Engineer: Which surface of the target does the binder cover?

Analyst: A long loop and the neighbouring helical face of a DUF6894 domain-containing protein from an unclassified Novosphingobium. Every structure and binding effect here is computed, and nothing is measured.

Engineer: The target sequence is MPNYYFHVTDGQKYPDLQGMSLVDLHAAKKEAVQFTGDMLIQAPDDFCSGKEWSVKVVDEEKNLVFEVVVNAQSYATDTPVAH

The starting antibody Fv is VH: QVQLVQSGAEVKKPGSSVKVSCKASGGTFSKLVIGWVRQAPGQGLEWVGSVLVLHDTKNYARKFQGRVTITADKSSNIAYMELTSLRFEDTAVYYCARIREGDYDDPNVIVLLDMDVWGQGTTVTVSS VL: QSALTQPPSASGSPGQSVTISCTGTYNGVRRLYGFSWYQQHAGKVPKLMIFEDSKRASGVPDRFSGSKSGNTASLTVSGLQAEDEADYYCSSALMYSLKIVFGGGTKLTVL

Here is the predicted structure of the unmutated complex.
């Protein structure tokens, strides 16, 4: 089964050193989406700043084959009620 | 051969602050990643946070967010960990350690691996 | 929450083998850079024993071995000796957040 690598970037690069053996590209796409969801659940505060980040799926030949991009925008200031 | 030497034991009252120092020698300080790990009596190792000295990039465990500040002074080769609003349960030995990085040509790549050099530890006691 | 779970204790007789497990418990799909194992005798500083899943640190006897399968890292101590009695911690780095996690530790007793 081919290996796929799931690199994260938010301006800095967080390489996947191990990779994952998966049956095909469709399986790799599902894994990337699930990984993205797990990161959002585990650390929601990291994603409230509006910093764009992504999970890039790379095959064994170092081709980019899939990418999940996460972006969040705030259109209001976080102004608390006056004390 | 990187070596880490920490400041001496501290006794503090609840509500006060402590600042532990970690002096590095035997390497290039600006290229170090310094991590802080604590161990309460009879308890396990707990990561507190780290600083990537070159870019002053800081990461804190969520438990300590808002109470801890980790800094590095390149001119003295000293890293610091300051913990504020001390509680009884903050009584612990505090270690600094070098976190080994992966070796990559791209300066935007960040990989943290293991803690291969440890300071001797600093005992912080919080008591009335 | 810790992402790594270890048994609180393990034991064996001199000359036997003992395996200590370290399992990723949160979501099971976290990306971790590689497992490390630390030995700590009572009152002493932790010592790196195994890094990058299976590599022995300098000066570590070959009766200490590490392995990984899926989300589970294992430390095996063969030919158990009295001086192996210590606390053992697994550790890894979370890929994205640059956070270090430790297992809860395993007290190894030599009977």
């Amino acid at each position: 089964m081919p290996n796929y690598y799931f690199h994260v970037t938010d301006g800095q690069k967080y390489p996947d050193l191990q990779g994952m053996s998966l049956v095909d590209l469709h399986a790799a796409k599902k894994e990337a989406v699930q990984f993205t969801g797990d990161m959002l659940i585990q650390a929601p505060d990291d994603f409230c700043s509006g910093k764009e980040w992504s999970v890039k799926v790379v095959d064994e030949e170092k081709n980019l084959v899939f990418e999940v991009v996460v972006n969040a925008q705030s259109y209001a200031t976080d102004t608390p009620v006056a004390h | 051969q990187v070596q880490l030497v920490q400041s001496g034991a501290e006794v503090k009252k609840p509500g006060s602050s402590v600042k532990v120092s970690c002096k590095a020698s035997g390497g290039t300080f600006s290229k170090l990643v310094i991590g802080w790990v604590r161990q309460a009596p009879g308890q396990g190792l707990e990561w507190v946070g780290s600083v990537l000295v070159l870019h002053d990039t800081k990461n804190y465990a969520r438990k300590f967010q808002g109470r801890v500040t980790i800094t590095a002074d390149k001119s003295s080769n000293i890293a610091y960990m300051e913990l504020t609003s001390l509680r009884f349960e903050d009584t612990a030995v505090y270690y600094c350690a070098r976190i080994r990085e992966g070796d990559y040509d791209d300066p935007n790549v960040i990989v943290l691996l293991d803690m291969d050099v440890w300071g001797q530890g600093t005992t912080v006691t919080v008591s009335s | 929450q810790s992402a790594l779970t270890q048994p609180p204790s393990a034991s064996g007789s001199p000359g036997q083998s003992v395996t200590i497990s370290c399992t990723g418990t949160y979501n099971g799909v976290r990306r971790l850079y590689g497992f490390s194992w630390y030995q700590q005798h009572a009152g002493k500083v932790p010592k790196l024993m195994i890094f990058e899943d299976s590599k022995r640190a300098s000066g570590v006897p070959d009766r200490f071995s590490g392995s990984k399968s899926g989300n589970t890292a294992s430390l095996t101590v063969s030919g158990l000796q009295a001086e192996d009695e210590a606390d053992y911690y697994c550790s890894s780095a979370l890929m994205y957040s640059l956070k270090i996690v430790f297992g809860g530790g395993t007290k190894l007793t030599v009977l």

Analyst: H: and L: mark its heavy and light chains, each numbered sequentially rather than by an antibody scheme. Unprefixed residues belong to the target.

Engineer: What does L:tyrosine 96 to methionine do?

Analyst: Computed binding goes down. This CDR-L3 tyrosine rests against Val8 and Met39, a hydrophobic patch that plausibly suits a ring. The methionine candidate has no reliable pose to explain the result.

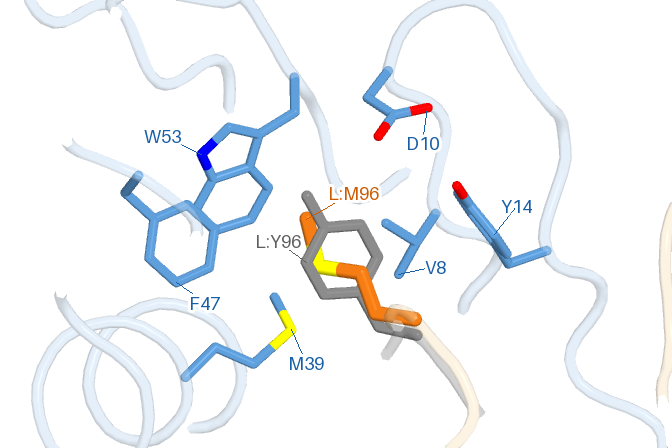
L:tyrosine 96 to methionine near Val8 and Met39, with the old side chain gray, the new one orange and target residues blue. Each close-up shows one of several predicted models, with close polar atoms joined by dashes; some don't hold up in repeat predictions, and the text doesn't count them.

Engineer: And L:leucine 98 to phenylalanine?

Analyst: It is a poorer predicted binder. The leucine, also in CDR-L3, lies against Tyr14. A ring may be too bulky, but its placement is uncertain.

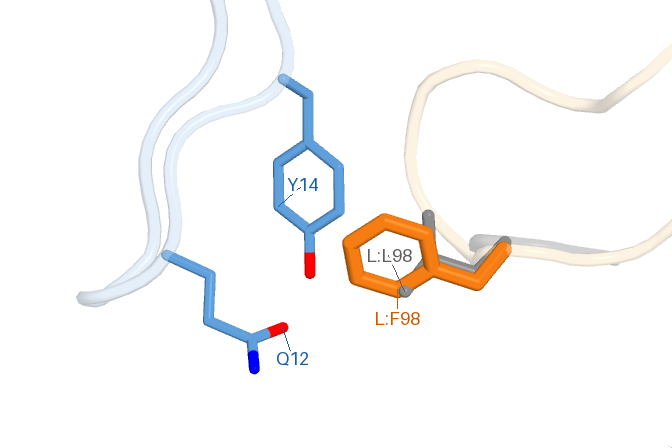
L:leucine 98 to phenylalanine, with Gln12 and Tyr14.

Engineer: What about H:tyrosine 104 to valine with H:aspartate 106 to threonine?

Analyst: Predicted affinity is lower. In CDR-H3, the tyrosine only grazes Leu17, while the aspartate forms a salt bridge with Lys13 that neutral threonine cannot. With two changes and no dependable pose, the cause stays open.

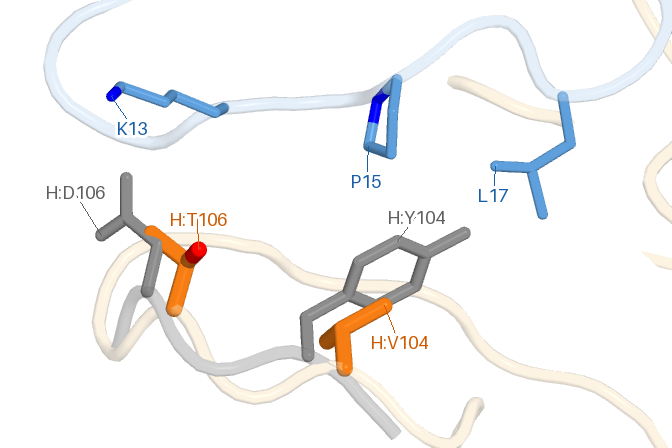
H:tyrosine 104 to valine and H:aspartate 106 to threonine, with Lys13, Pro15 and Leu17.

Engineer: L:tyrosine 33 to asparagine, together with L:leucine 98 to isoleucine?

Analyst: The modelled interface deteriorates. The CDR-L1 tyrosine hydrogen-bonds to the Pro15 backbone and leans on Leu17, and the leucine meets Tyr14. Asparagine may be too short, but the pose is unresolved and either change could be responsible.

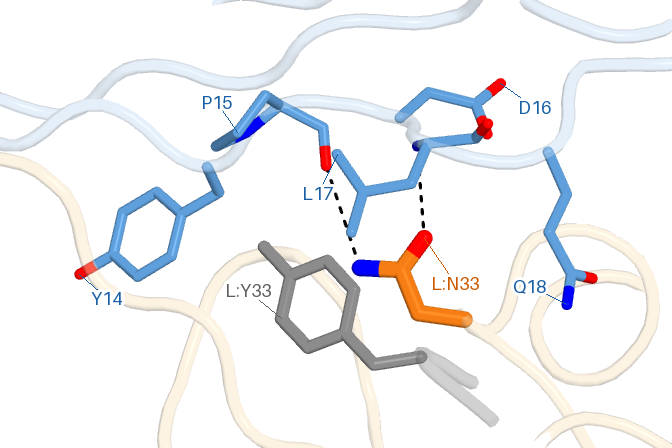
L:tyrosine 33 to asparagine, with Pro15 and Leu17.

Engineer: How does H:glycine 102 to lysine fare?

Analyst: It is a predicted gain and becomes the working design. The CDR-H3 glycine has no stable contact, whereas lysine reaches Leu17, presumably with its hydrocarbon stem. L:Met95 loses touch with Tyr14.

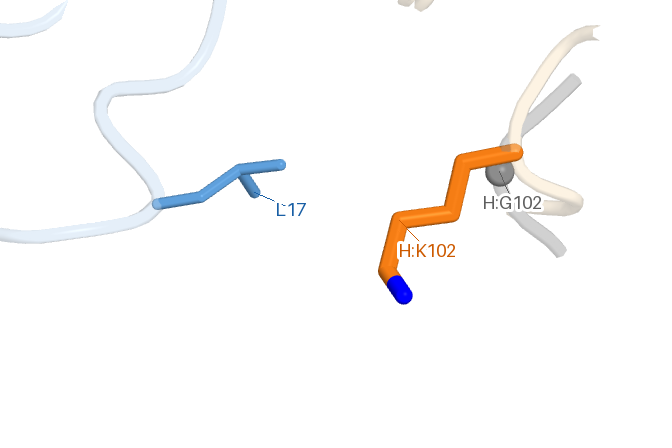
H:glycine 102 to lysine, with Leu17.

Engineer: What happens with L:methionine 95 to leucine?

Analyst: Computed binding goes down. Leucine keeps this CDR-L3 position's contact with Asp16 and adds Phe35. H:Val111 gains Leu17, while L:Arg31 loses Phe35. These exchanges don't clearly explain the result.

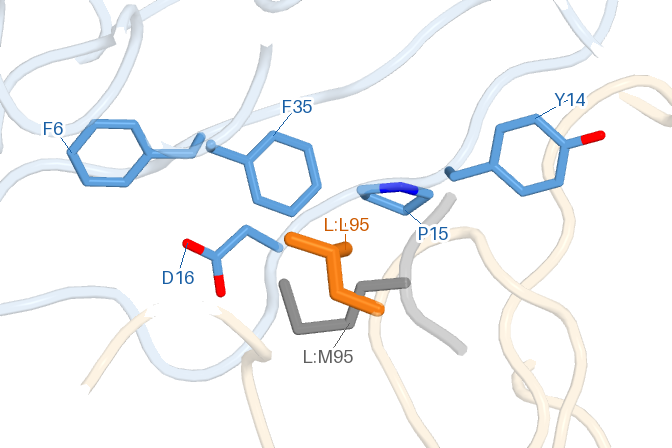
L:methionine 95 to leucine, with Asp16 and Phe35.

Engineer: And H:aspartate 106 to serine?

Analyst: That is a predicted loss. The Lys13 salt bridge disappears, and serine finds no lasting contact. Together with the threonine candidate, this suggests that the negative charge matters.

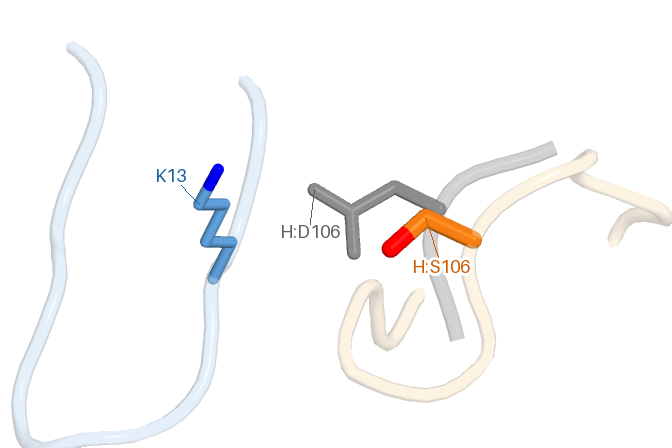
H:aspartate 106 to serine, with Lys13.

Engineer: What about L:serine 97 to arginine?

Analyst: Predicted affinity is higher, so it joins the working design. The CDR-L3 serine only brushes Tyr14 and Asp46. Long, positive arginine lies against Asp46 and forms a salt bridge, the likely benefit. H:Gln65 gains Asp45 and L:Met95 gains Pro15, while H:Lys102 leaves Leu17 and L:Leu98 leaves Tyr14.

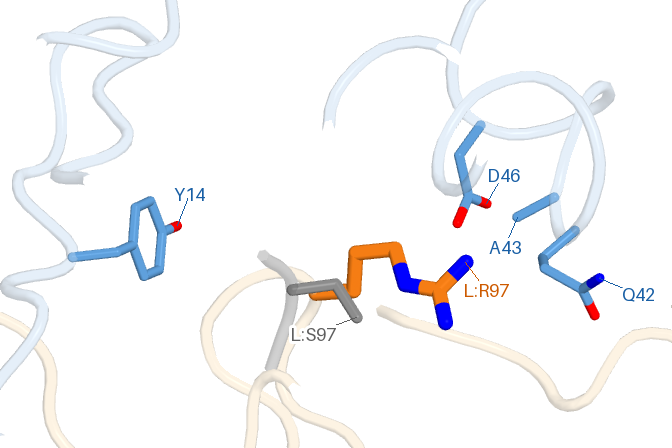
L:serine 97 to arginine, with Tyr14 and Asp46.

Engineer: L:tyrosine 33 to arginine?

Analyst: The modelled interface deteriorates. Arginine preserves the hydrogen bond to Pro15 but gives up Leu17, so that bond alone seems insufficient. L:Arg97 picks up Met39, but contacts with Asp45 and Phe47 vanish, as does the L:Met95 contact with Pro15.

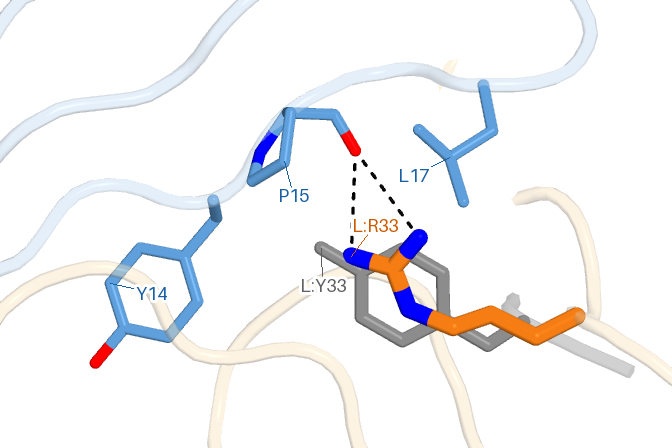
L:tyrosine 33 to arginine, with Pro15 and Leu17.

Engineer: What does L:leucine 98 to phenylalanine do in this working design?

Analyst: It brings a large predicted loss. The ring reaches Tyr14, which leucine no longer holds, but L:Met95 loses Phe35, L:Tyr96 loses Phe47 and H:Gln65 loses Asp45. The bulk may displace its CDR-L3 neighbours.

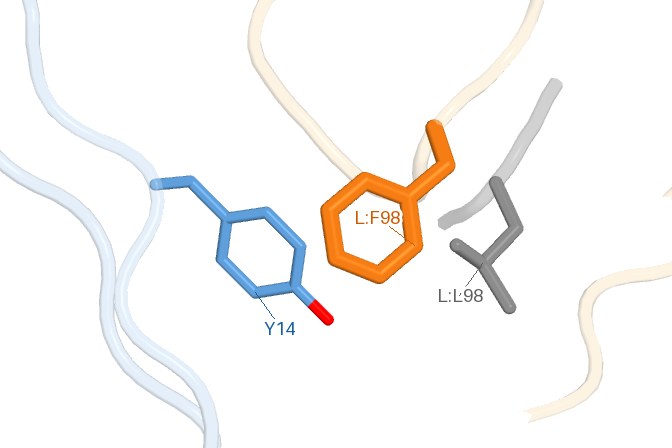
L:leucine 98 to phenylalanine, with Tyr14.

Engineer: And L:tyrosine 33 to leucine?

Analyst: Computed binding goes down sharply. Leucine is hydrophobic, as Leu17 might favor, but its side chain cannot hydrogen-bond to Pro15. That explanation is tentative, since no trustworthy pose emerges.

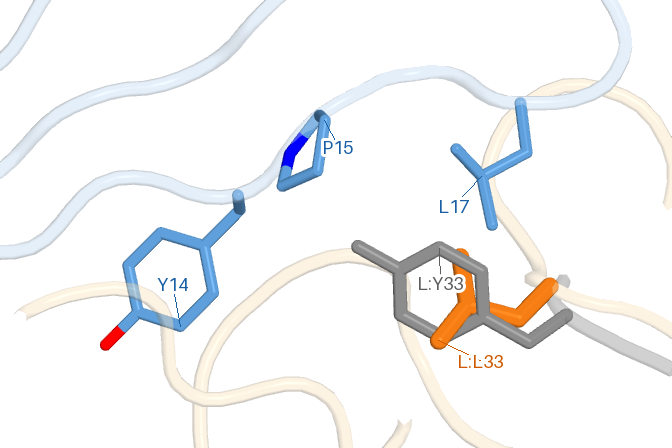
L:tyrosine 33 to leucine, with Pro15 and Leu17.

Engineer: How about H:asparagine 108 to serine with L:tyrosine 26 to arginine?

Analyst: The candidate is a poorer predicted binder. Serine retains the CDR-H3 backbone hydrogen bond with Lys13, and neither residue at L:26 holds the target steadily. L:Arg30 gains a salt bridge with Asp38, while L:Tyr96 loses Phe47. The contacts single out neither change.

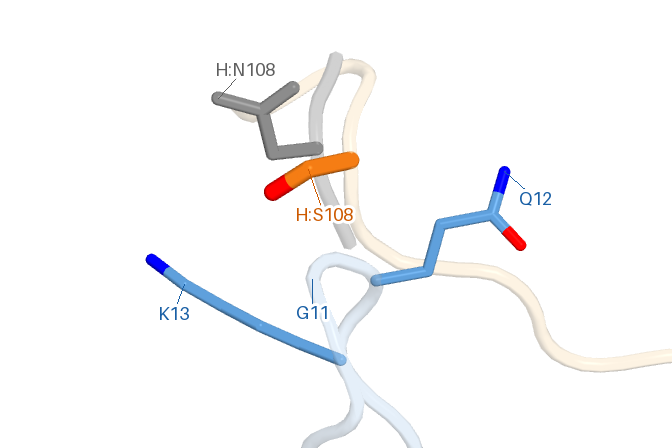
H:asparagine 108 to serine, with Gln12 and Lys13.

Engineer: H:valine 109 to isoleucine, plus L:tyrosine 96 to tryptophan?

Analyst: Predicted affinity is lower. Isoleucine covers Lys13 and Pro15 as valine does. Tryptophan keeps Val8, Tyr14, Met39 and a hydrogen bond to Asp10, but trades Phe47 for Trp53. The binder shifts: L:Val29 gains helix contacts, while the heavy chain loses its hold on Tyr14, Gln42 and Asp45. The larger ring may cause this, though the changes aren't separated.

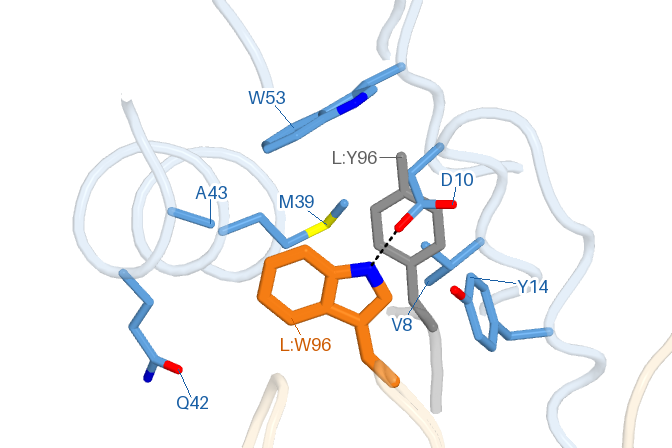
L:tyrosine 96 to tryptophan, with Val8, Asp10, Tyr14, Met39 and Trp53.

Engineer: What about L:tyrosine 96 to isoleucine?

Analyst: The modelled interface deteriorates markedly. Isoleucine keeps Met39 and Phe47 and adds Asp46 and Trp53, but loses Val8, Tyr14 and the Asp10 hydrogen bond. The binder moves, making some new contacts but breaking backbone hydrogen bonds to Lys13 and Gln42. Hydrophobicity alone apparently cannot replace tyrosine's shape and hydroxyl.

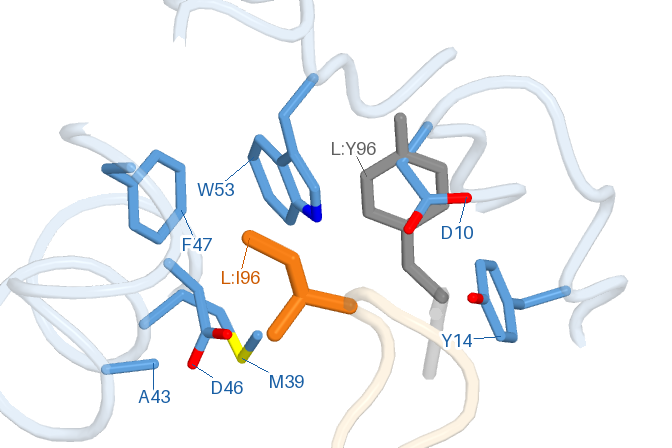
L:tyrosine 96 to isoleucine, with Asp10, Tyr14, Met39 and Trp53, and the old binder laid onto the new pose.

Engineer: And L:arginine 30 to asparagine with L:leucine 32 to histidine?

Analyst: Computed binding goes up, and both enter the working design. Of these CDR-L1 residues, only the leucine even skims the target, at Gln18, and neither replacement makes a stable contact. L:Tyr33 now rests on Pro15 and L:Arg97 on Met39, suggesting an indirect effect that cannot be assigned to either change.

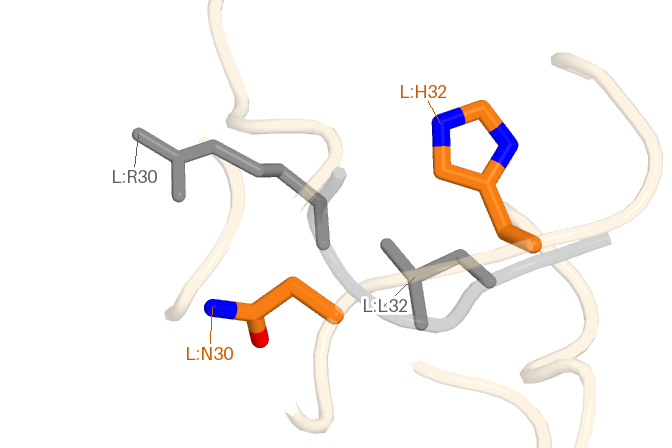
L:arginine 30 to asparagine and L:leucine 32 to histidine, with no target residue close enough to draw.

Engineer: How does L:tyrosine 33 to arginine fare in that setting?

Analyst: It is a predicted loss. Arginine merely grazes Tyr14 and Pro15, losing both the hydrogen bond and Leu17. New contacts with Lys13, Gly19 and Phe35 seem not to offset this, or further losses at Tyr14, Gln18 and Met39.

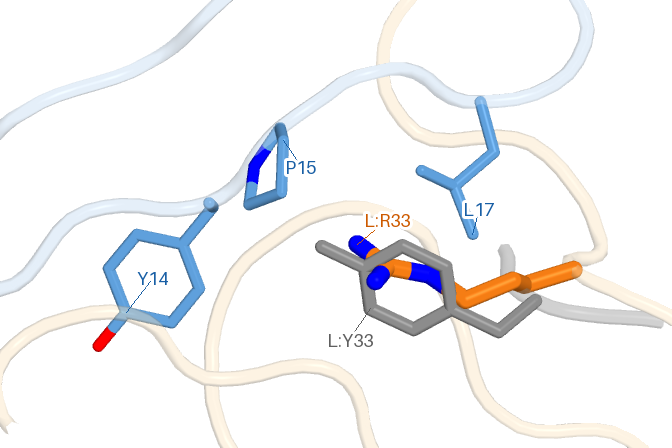
L:tyrosine 33 to arginine, with Tyr14, Pro15 and Leu17.

Engineer: What does L:valine 29 to isoleucine do?

Analyst: Predicted affinity is much lower. The CDR-L1 valine sits against Phe35, Met39 and Gln42. Isoleucine keeps only Phe35 and adds Phe6, while H:His55 and H:Thr57 both release Gln12. One extra carbon may be more than this spot accommodates.

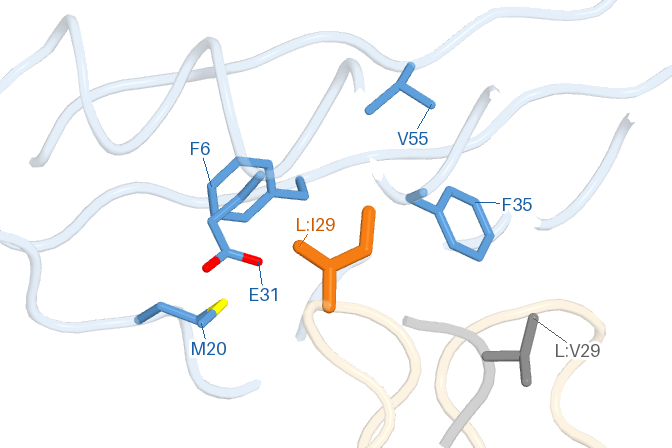
L:valine 29 to isoleucine, with Phe6 and Phe35, and the old binder laid onto the new pose.

Engineer: Which design is best overall?

Analyst: The one carrying H:Lys102, L:Arg97, L:Asn30 and L:His32. It is a far better predicted binder than the start, with moderate confidence in its interface.

Its sequence is VH: QVQLVQSGAEVKKPGSSVKVSCKASGGTFSKLVIGWVRQAPGQGLEWVGSVLVLHDTKNYARKFQGRVTITADKSSNIAYMELTSLRFEDTAVYYCARIREKDYDDPNVIVLLDMDVWGQGTTVTVSS VL: QSALTQPPSASGSPGQSVTISCTGTYNGVNRHYGFSWYQQHAGKVPKLMIFEDSKRASGVPDRFSGSKSGNTASLTVSGLQAEDEADYYCSSALMYRLKIVFGGGTKLTVL

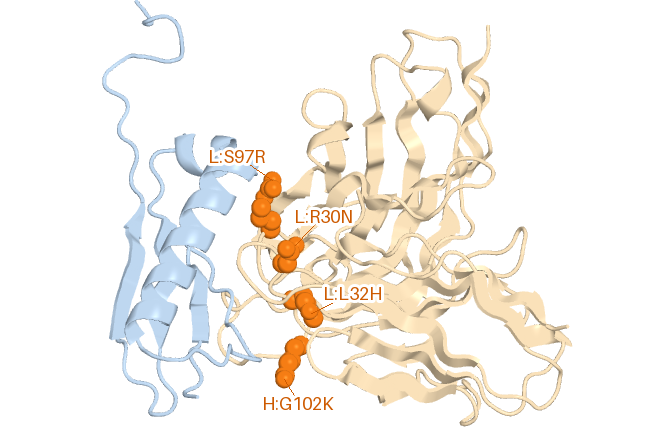
The final complex, with the target pale blue, the binder pale orange and side chains that differ from the start as orange spheres.

Engineer: So what does this target want from a binder?

Analyst: Along the loop, the predictions favor CDR-H3 backbone hydrogen bonds from H:Asn108 and H:Ile110 to Lys13, an acidic H:106 beside that lysine, and valines against Pro15. They favor tyrosine at L:33, combining a hydrogen bond to Pro15 with packing on Leu17, and flexible methionine at L:95.

Toward the helices, they favor tyrosine at L:96, covering Val8, Tyr14 and Met39 while hydrogen-bonding to Asp10, and compact valine at L:29. Arginines suit the acidic residues: L:97 pairs with Asp46, and L:31 with Asp16 and Glu31. Lysine at H:102 and the L:Asn30 and L:His32 pair are also favored, though none holds a steady final contact.

The predictions argue against removing the charge at H:106, replacing the tyrosines at L:33 and L:96, or adding bulk at L:29 or L:98, even when that creates a new contact.